# Tuning a minibinder against an HPt domain protein

The target was an HPt domain-containing protein from Pseudoalteromonas.

Target sequence: MINQATFSQLQQDVGEQLAIQLLEVYLTESLELIKKLDIDSPQDVLEITAHSLKSSSRSYGALELASLCEKIEHQVKIGGVNAEVSTLITDVHAQSLVTFSHARELIDSTC

Starting binder: MSELEREVLEIFRVLRAKAKGHFKVLGLFKKEALEFAARGDRENVKRALRVLAAYFEAHPENREVREEILRILERL

Here is the predicted structure of the unmutated complex.
């Protein structure tokens, strides 16, 4: 889910129109990034993908998604790709469905 | 053209020269920053640049661009 307070602050910082355009960019990029959060991806790809998705998700108020990505990034760094990482990857994909649907609704409601 | 507007134009010239892609996003921020600058709104120019730095945090191949934005923010 997109946190309303976080997204509203972005709208204040850059204006409502640019904030929605950036949310569109976020959705497009994140749909590609989420595919790389895969148990079969190389460890370095998992680390950088989780980092990227964490950072962008925080900016747009996708705080649950960002938290899962942070856990993936951390666990991969300390223990490599293991069963805990596999579970987190399943969880982040499930959360992304809810989050990206909400982002699409926000974009479409202003168009 | 105001001094702040000239500053914004120079900032985005430098950022575009360093960027590896993302030129649509840079253009969107440049337009917004110039609108703030036309009103003399230095604080909102700085807020827009902070958001742009956050955007590049998610794109590590452009670390130089993010670092340049942070340096610019220190002197604005």
């Amino acid at each position: 889910m997109i946190n309303q307070a976080t997204f509203s602050q972005l709208q204040q910082d850059v204006g409502e129109q640019l904030a929605i355009q950036l949310l569109e960019v976020y959705l497009t990029e994140s749909l590609e990034l989420i595919k790389k959060l895969d148990i079969d991806s190389p460890q370095d790809v998992l680390e950088i993908t989780a980092h990227s998705l964490k950072s962008s998700s925080r900016s747009y108020g996708a705080l649950e998604l960002a938290s899962l990505c942070e856990k993936i990034e951390h666990q991969v760094k300390i223990g490599g790709v293991n069963a805990e990482v596999s579970t987190l990857i399943t969880d982040v994909h499930a959360q992304s469905l809810v989050t990206f649907s909400h982002a699409r609704e926000l974009i479409d409601s202003t168009c | 053209m105001s001094e702040l507007e000239r500053e914004v134009l120079e900032i985005f010239r430098v950022l575009r020269a360093k960027a590896k892609g993302h030129f649509k996003v840079l253009g969107l921020f440049k337009k917004e920053a110039l609108e703030f600058a036309a009103r003399g709104d230095r604080e909102n120019v700085k807020r827009a640049l902070r958001v742009l730095a956050a955007y590049f945090e998610a794109h590590p191949e452009n670390r130089e661009v993010r670092e340049e934005i942070l340096r610019i923010l220190e002197r604005l």

Every structure and binding effect described here, however plausible, was computed and not measured.

(1) A58Q replaced the binder's Ala58, which sat on helix 3 against target Ser52, Ser55 and Ser56, with a backbone hydrogen bond to Ser52. The predicted grip loosened greatly, and no reliable pose emerged. Glutamine was probably too long for such a close approach. The starting binder remained the baseline, the best design so far.

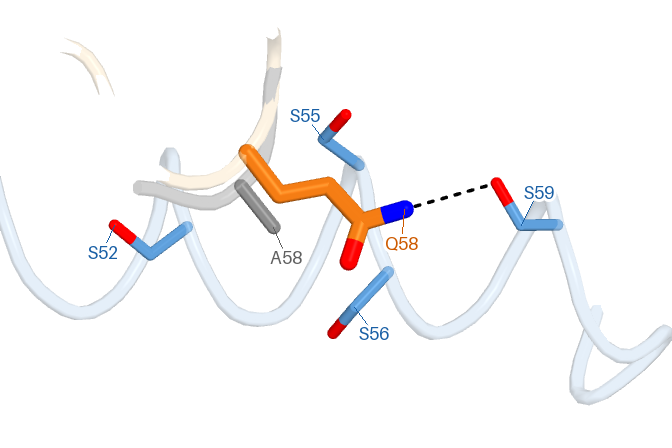
A58Q beside target Ser52, Ser55 and Ser56, with the old side chain gray, the new one orange and target residues blue. These views use one predicted model apiece and draw its polar contacts as dashes; the text goes by what most predictions agree on, which may be fewer bonds.

(2) A54S and E57S changed helix 3, where Ala54 grazed target Ser59 and Glu57 made a backbone hydrogen bond to target His51. With both adopted, the target was predicted to be held more weakly. Binder Ser54 gained a hydrogen bond to Ser59, but the bond to His51 disappeared, possibly a poor trade.

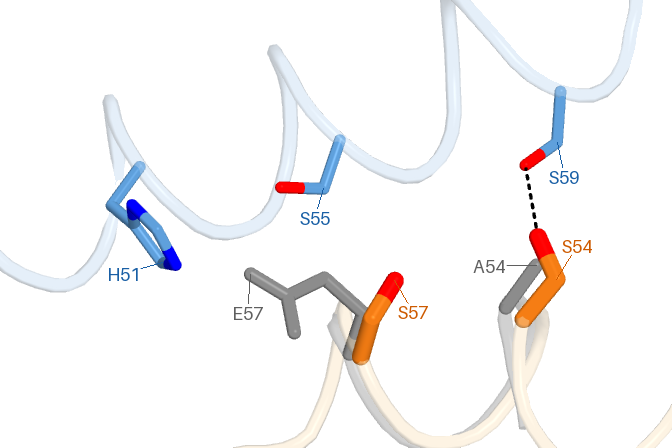
A54S and E57S with target His51, Ser55 and Ser59.

(3) H22F and V25I replaced a loop histidine that brushed target Glu29 and a helix 2 valine resting on the target's own Val25. The mutant was predicted to be affinity-lowering. In the binder, Ile25 kept its partner, Phe22 found no lasting one, and Phe36 and Asn44 gained contacts around target Asp13. Losing contacts with target Gln21 and His51 may have outweighed those gains.

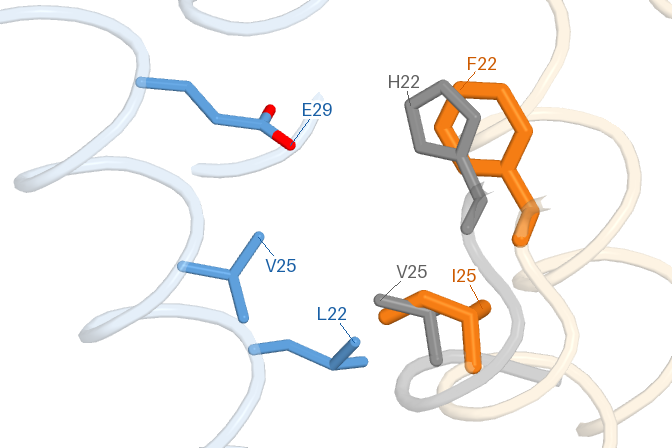
H22F and V25I with target Leu22, Val25 and Glu29.

(4) R47Y put tyrosine in place of a helix 3 arginine that lay against target Asp13. With this replacement, predicted binding went down sharply, leaving no dependable pose. A flexible, positive side chain likely suited the acidic aspartate better than a rigid ring did.

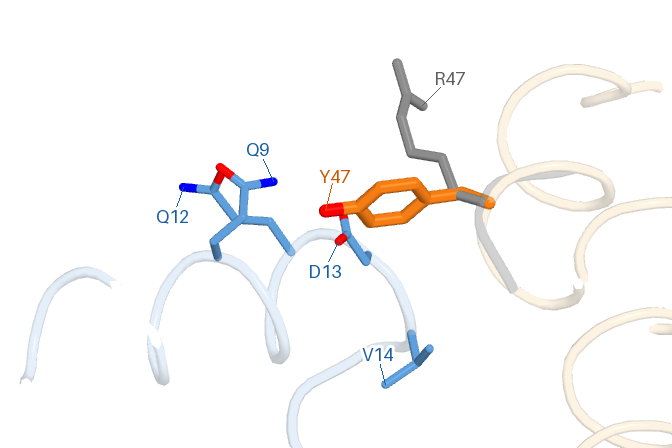
R47Y laid onto the baseline pose, near target Gln12, Asp13 and Val14.

(5) A48H and H59Q replaced helix 3's Ala48, just within reach of target Asp13 and Val14, and the loop's His59, hydrogen-bonded to target Glu29. The computed result: a large loss in affinity. The binder shifted, its His48 meeting target Val14 and its Gln59 turning to target Ser55 and Ser59. Neither Gln59 nor binder Tyr55 bonded to Glu29, which may explain the loss.

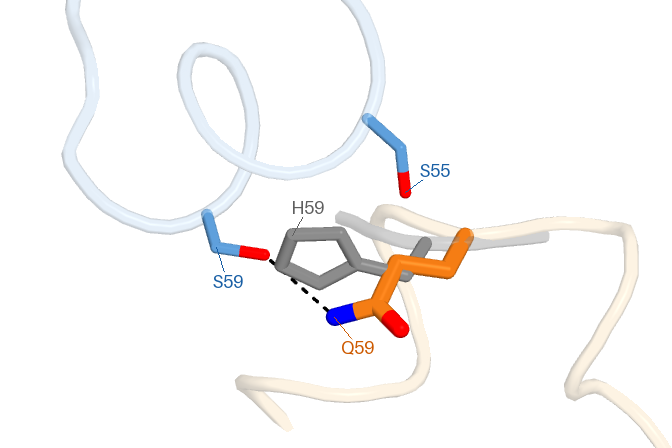
H59Q near target Ser55 and Ser59, with the baseline laid onto the new pose.

(6) V51I added one carbon to helix 3's Val51, which nestled against target Leu10 and Val14. The modelled grip became far looser, and the binder could not be placed with confidence. Isoleucine is also hydrophobic, so the likely problem was a lack of room.

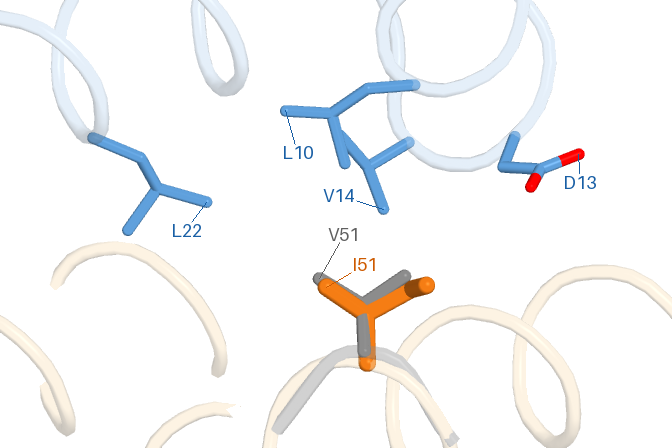
V51I among target Leu10, Asp13, Val14 and Leu22.

(7) K31P and F36Y altered helix 2, where Lys31 had no lasting target contact and Phe36 skimmed target Asp13 and Val14. With the pair in place, the target was expected to be held more tightly, and this mutant became the baseline. Binder Pro31 made no steady contact either, Tyr36 extended its light touch to target Gly15, and binder Tyr55 settled against target Glu29. These small changes did not clearly explain the gain or show which replacement caused it.

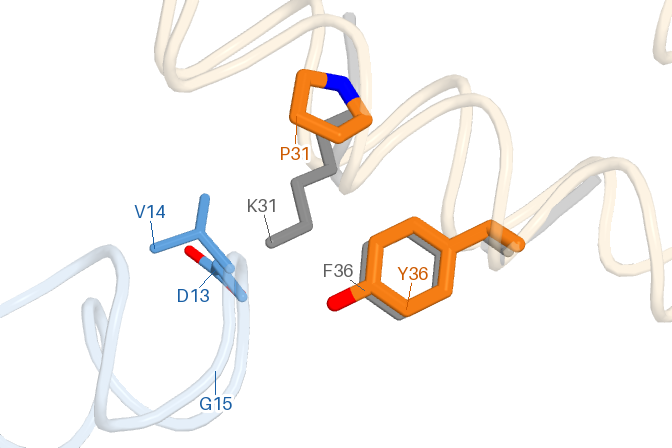
K31P and F36Y with target Asp13, Val14 and Gly15.

(8) F29M and Y55E removed two aromatic rings: helix 2's Phe29, against target Leu18 and Leu22, and helix 3's Tyr55, which leaned on and hydrogen-bonded to target Glu29. The prediction classed the mutant as strongly affinity-lowering. The binder docked differently, with its Met29 on target Glu29 and Ser56 and its Glu55 bonded to target His51. Lost ring packing and repulsion between the glutamates could both have disfavored the old pose.

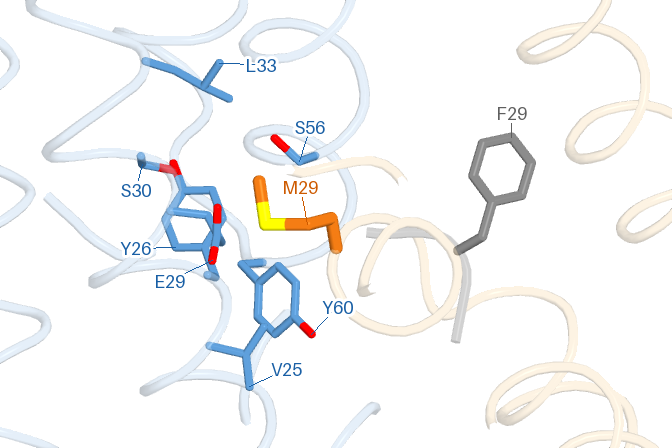
F29M near target Tyr26, Glu29 and Ser56, with the baseline laid onto the new pose.

(9) F29W enlarged the binder ring that touched target Leu18 and Leu22. Predicted binding fell steeply, with no trustworthy pose. Tryptophan preserved the aromatic character, suggesting that this leucine patch also demanded a particular size and shape.

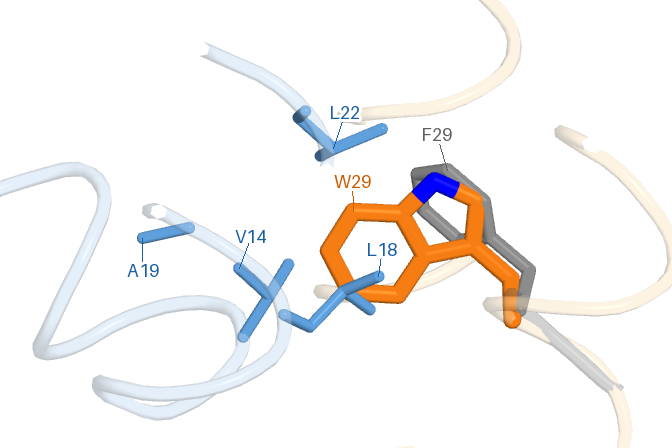
F29W laid onto the baseline pose, beside target Val14, Leu18 and Leu22.

(10) V51H and P60F replaced the valine on target Leu10 and Val14 and a loop proline resting on target His51. The computed verdict: much lower affinity. The binder's new histidine kept the valine's partners and hydrogen-bonded to target Asp13, while Phe60 covered target Ile48 and His51. However, binder Glu57 lost its backbone bond to that target histidine. This loss, or a polar ring in a hydrophobic site, may have cost more than the added contacts returned.

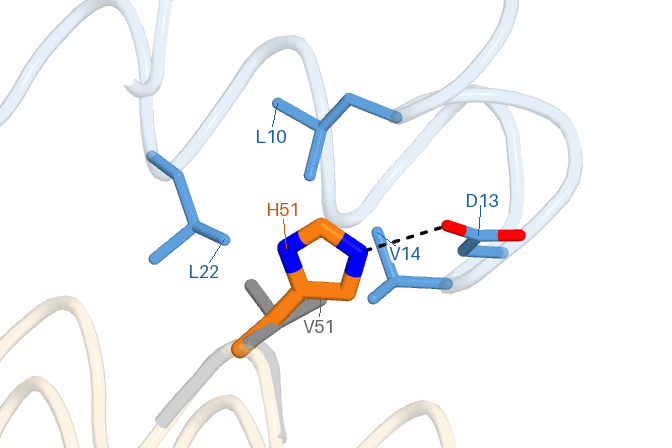
V51H among target Leu10, Asp13, Val14 and Leu22.

(11) V25W and Y36M altered helix 2 at the valine touching target Val25 and the tyrosine skirting target Asp13 through Gly15. The predicted grip was greatly weakened, and no convincing pose was found. Crowding by tryptophan was a plausible cause, though methionine may have contributed.

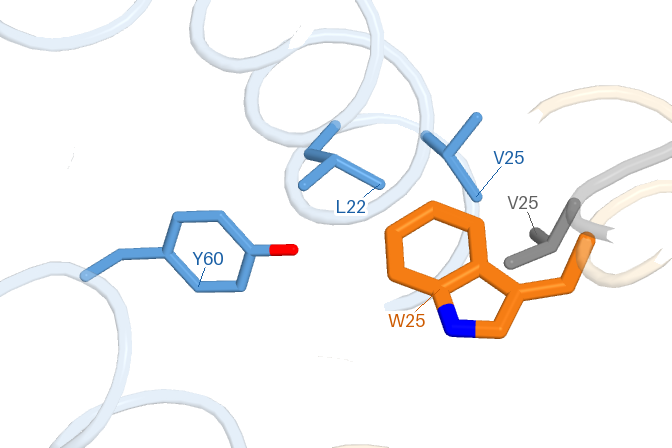
V25W with target Leu22, Val25 and Tyr60.

(12) E32I swapped helix 2's Glu32, which lay on target Leu18, for a hydrophobic residue. The target was predicted to be held about equally tightly, so the baseline stayed. Ile32 still touched Leu18, and binder Leu28 and Val51 gained contacts with target Leu18 and Asp13, respectively. Binder Tyr55 lost its packing against target Glu29, so the changes perhaps cancelled out.

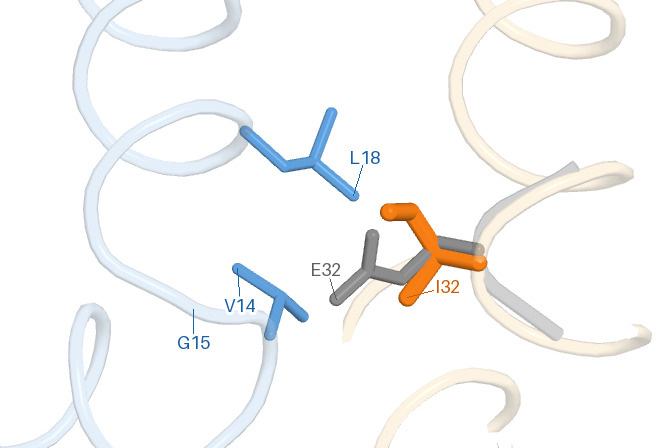
E32I beside target Val14, Gly15 and Leu18.

(13) E32L and Y55P replaced the glutamate on target Leu18 and the tyrosine bonded to target Glu29. This mutant was modelled as severely affinity-lowering, with no credible pose. Proline was the likelier culprit, since it removed the bonding hydroxyl and could distort helix 3, but neither replacement was tested alone.

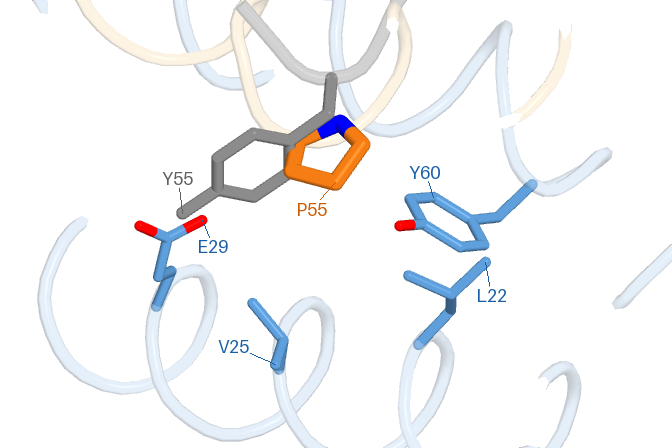
Y55P with target Leu22, Val25, Glu29 and Tyr60.

(14) R47Y and E57S changed the binder's Arg47, now only lightly touching target Asp13, and its Glu57, backbone-bonded to target His51. Expected binding went far down, and the pose was left uncertain. R47Y had done the same on the starting binder, so it probably sufficed here too.

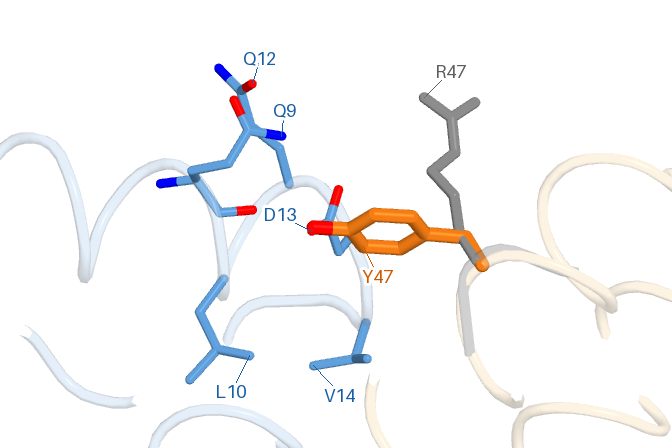
R47Y laid onto the baseline pose, near target Leu10, Gln12 and Asp13.

(15) A54H put a ring on helix 3 where alanine had grazed target Ser59. The prediction: a loss in affinity. His54 made no firmer contact, while binder Ala58 and Pro60 lost their packing on target Ser52 and His51, respectively. The extra bulk may have nudged the end of the helix away.

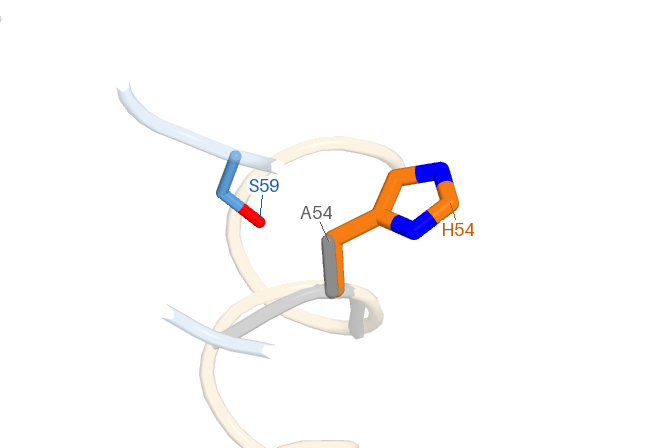
A54H beside target Ser59.

(16) A54V and Y55R altered the helix 3 neighbors facing target Ser59 and Glu29. The computed grip slackened drastically, and no reliable placement remained. Arginine can pair with glutamate, but either it was a poor substitute for the tyrosine ring, or valine crowded the site, or perhaps both.

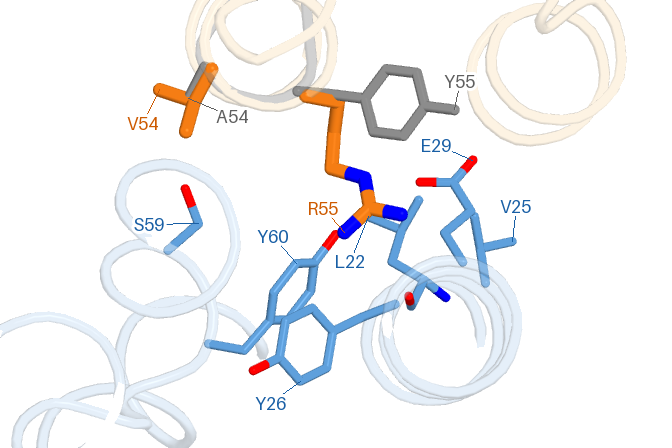
A54V and Y55R laid onto the baseline pose, near target Val25, Glu29 and Ser59.

(17) E32Q turned the binder glutamate on target Leu18 into a neutral amide of similar size. The target was predicted to be held more tightly, making this mutant the baseline. Gln32 touched target Val14 as well as Leu18, and binder Tyr36 now hydrogen-bonded to the backbone of target Asp13 and Gly15. Isoleucine had also removed the charge, without a gain, so glutamine's shape or polarity probably mattered.

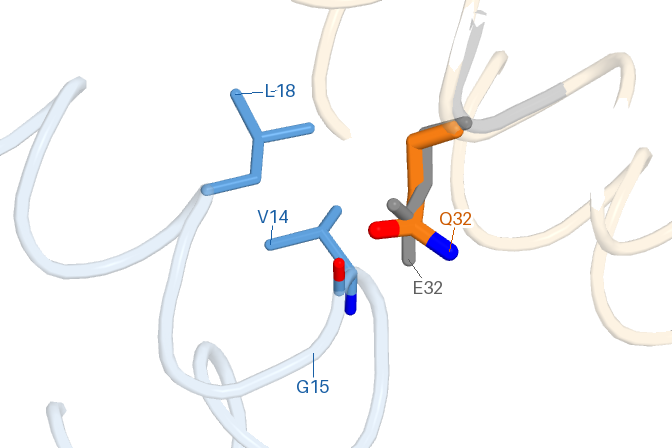
E32Q beside target Val14, Gly15 and Leu18.

(18) F29I and Y36N replaced the phenylalanine on target Leu18 and Leu22 and the tyrosine bonded to the target backbone. The pair was predicted to be strongly affinity-lowering. Binder Ile29 scarcely reached the leucines, and Asn36 had no stable partner. New contacts elsewhere, including a hydrogen bond from binder Gln32 to the backbone of target Val14, apparently could not compensate for the shorter side chains.

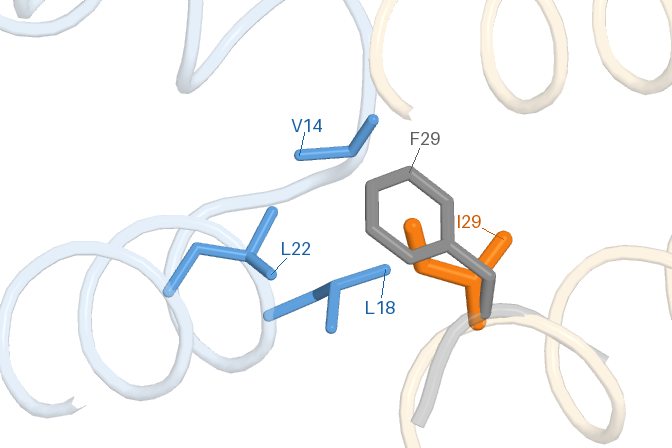
F29I with target Val14, Leu18 and Leu22.

The best design was mutant 17, which carried K31P, E32Q and F36Y. It had a confidently modelled interface and was predicted to bind far better than the starting binder.

Final sequence: MSELEREVLEIFRVLRAKAKGHFKVLGLFKPQALEYAARGDRENVKRALRVLAAYFEAHPENREVREEILRILERL

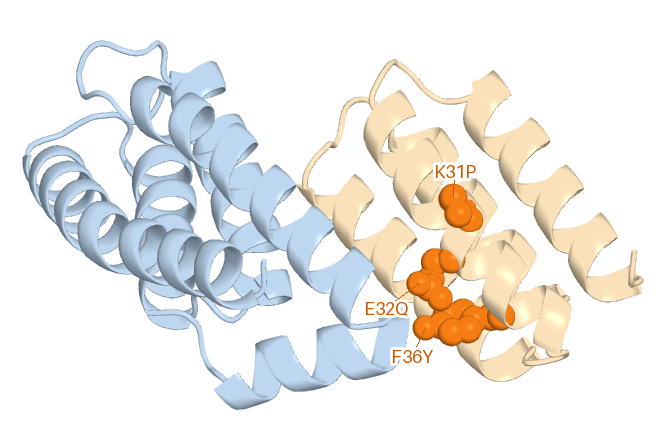
The final complex, with the target pale blue, the binder pale orange and the side chains changed by K31P, E32Q and F36Y as orange spheres.

Overall, the predictions favored closely fitted hydrophobic side chains: binder Phe29 on target Leu18 and Leu22, binder Val51 on target Leu10 and Val14, and binder Val25 on target Val25. Around them, they favored well-placed polar groups. The binder's Tyr55 and His59 hydrogen-bonded to target Glu29, its positive Arg47 lay beside target Asp13, and its neutral Gln32 accompanied a Tyr36 hydroxyl reaching the target backbone. Facing the target's serines, small alanines were preferred at binder positions 54 and 58, with the backbone bond from binder Glu57 to target His51 intact.

The clearest things to avoid were extra bulk at binder positions 29, 51, 54 and 58, and tyrosine at 47. Every mutant lacking binder Tyr55 was also predicted to bind far worse, although each carried a second replacement. Added contacts generally brought no predicted benefit when established ones were lost.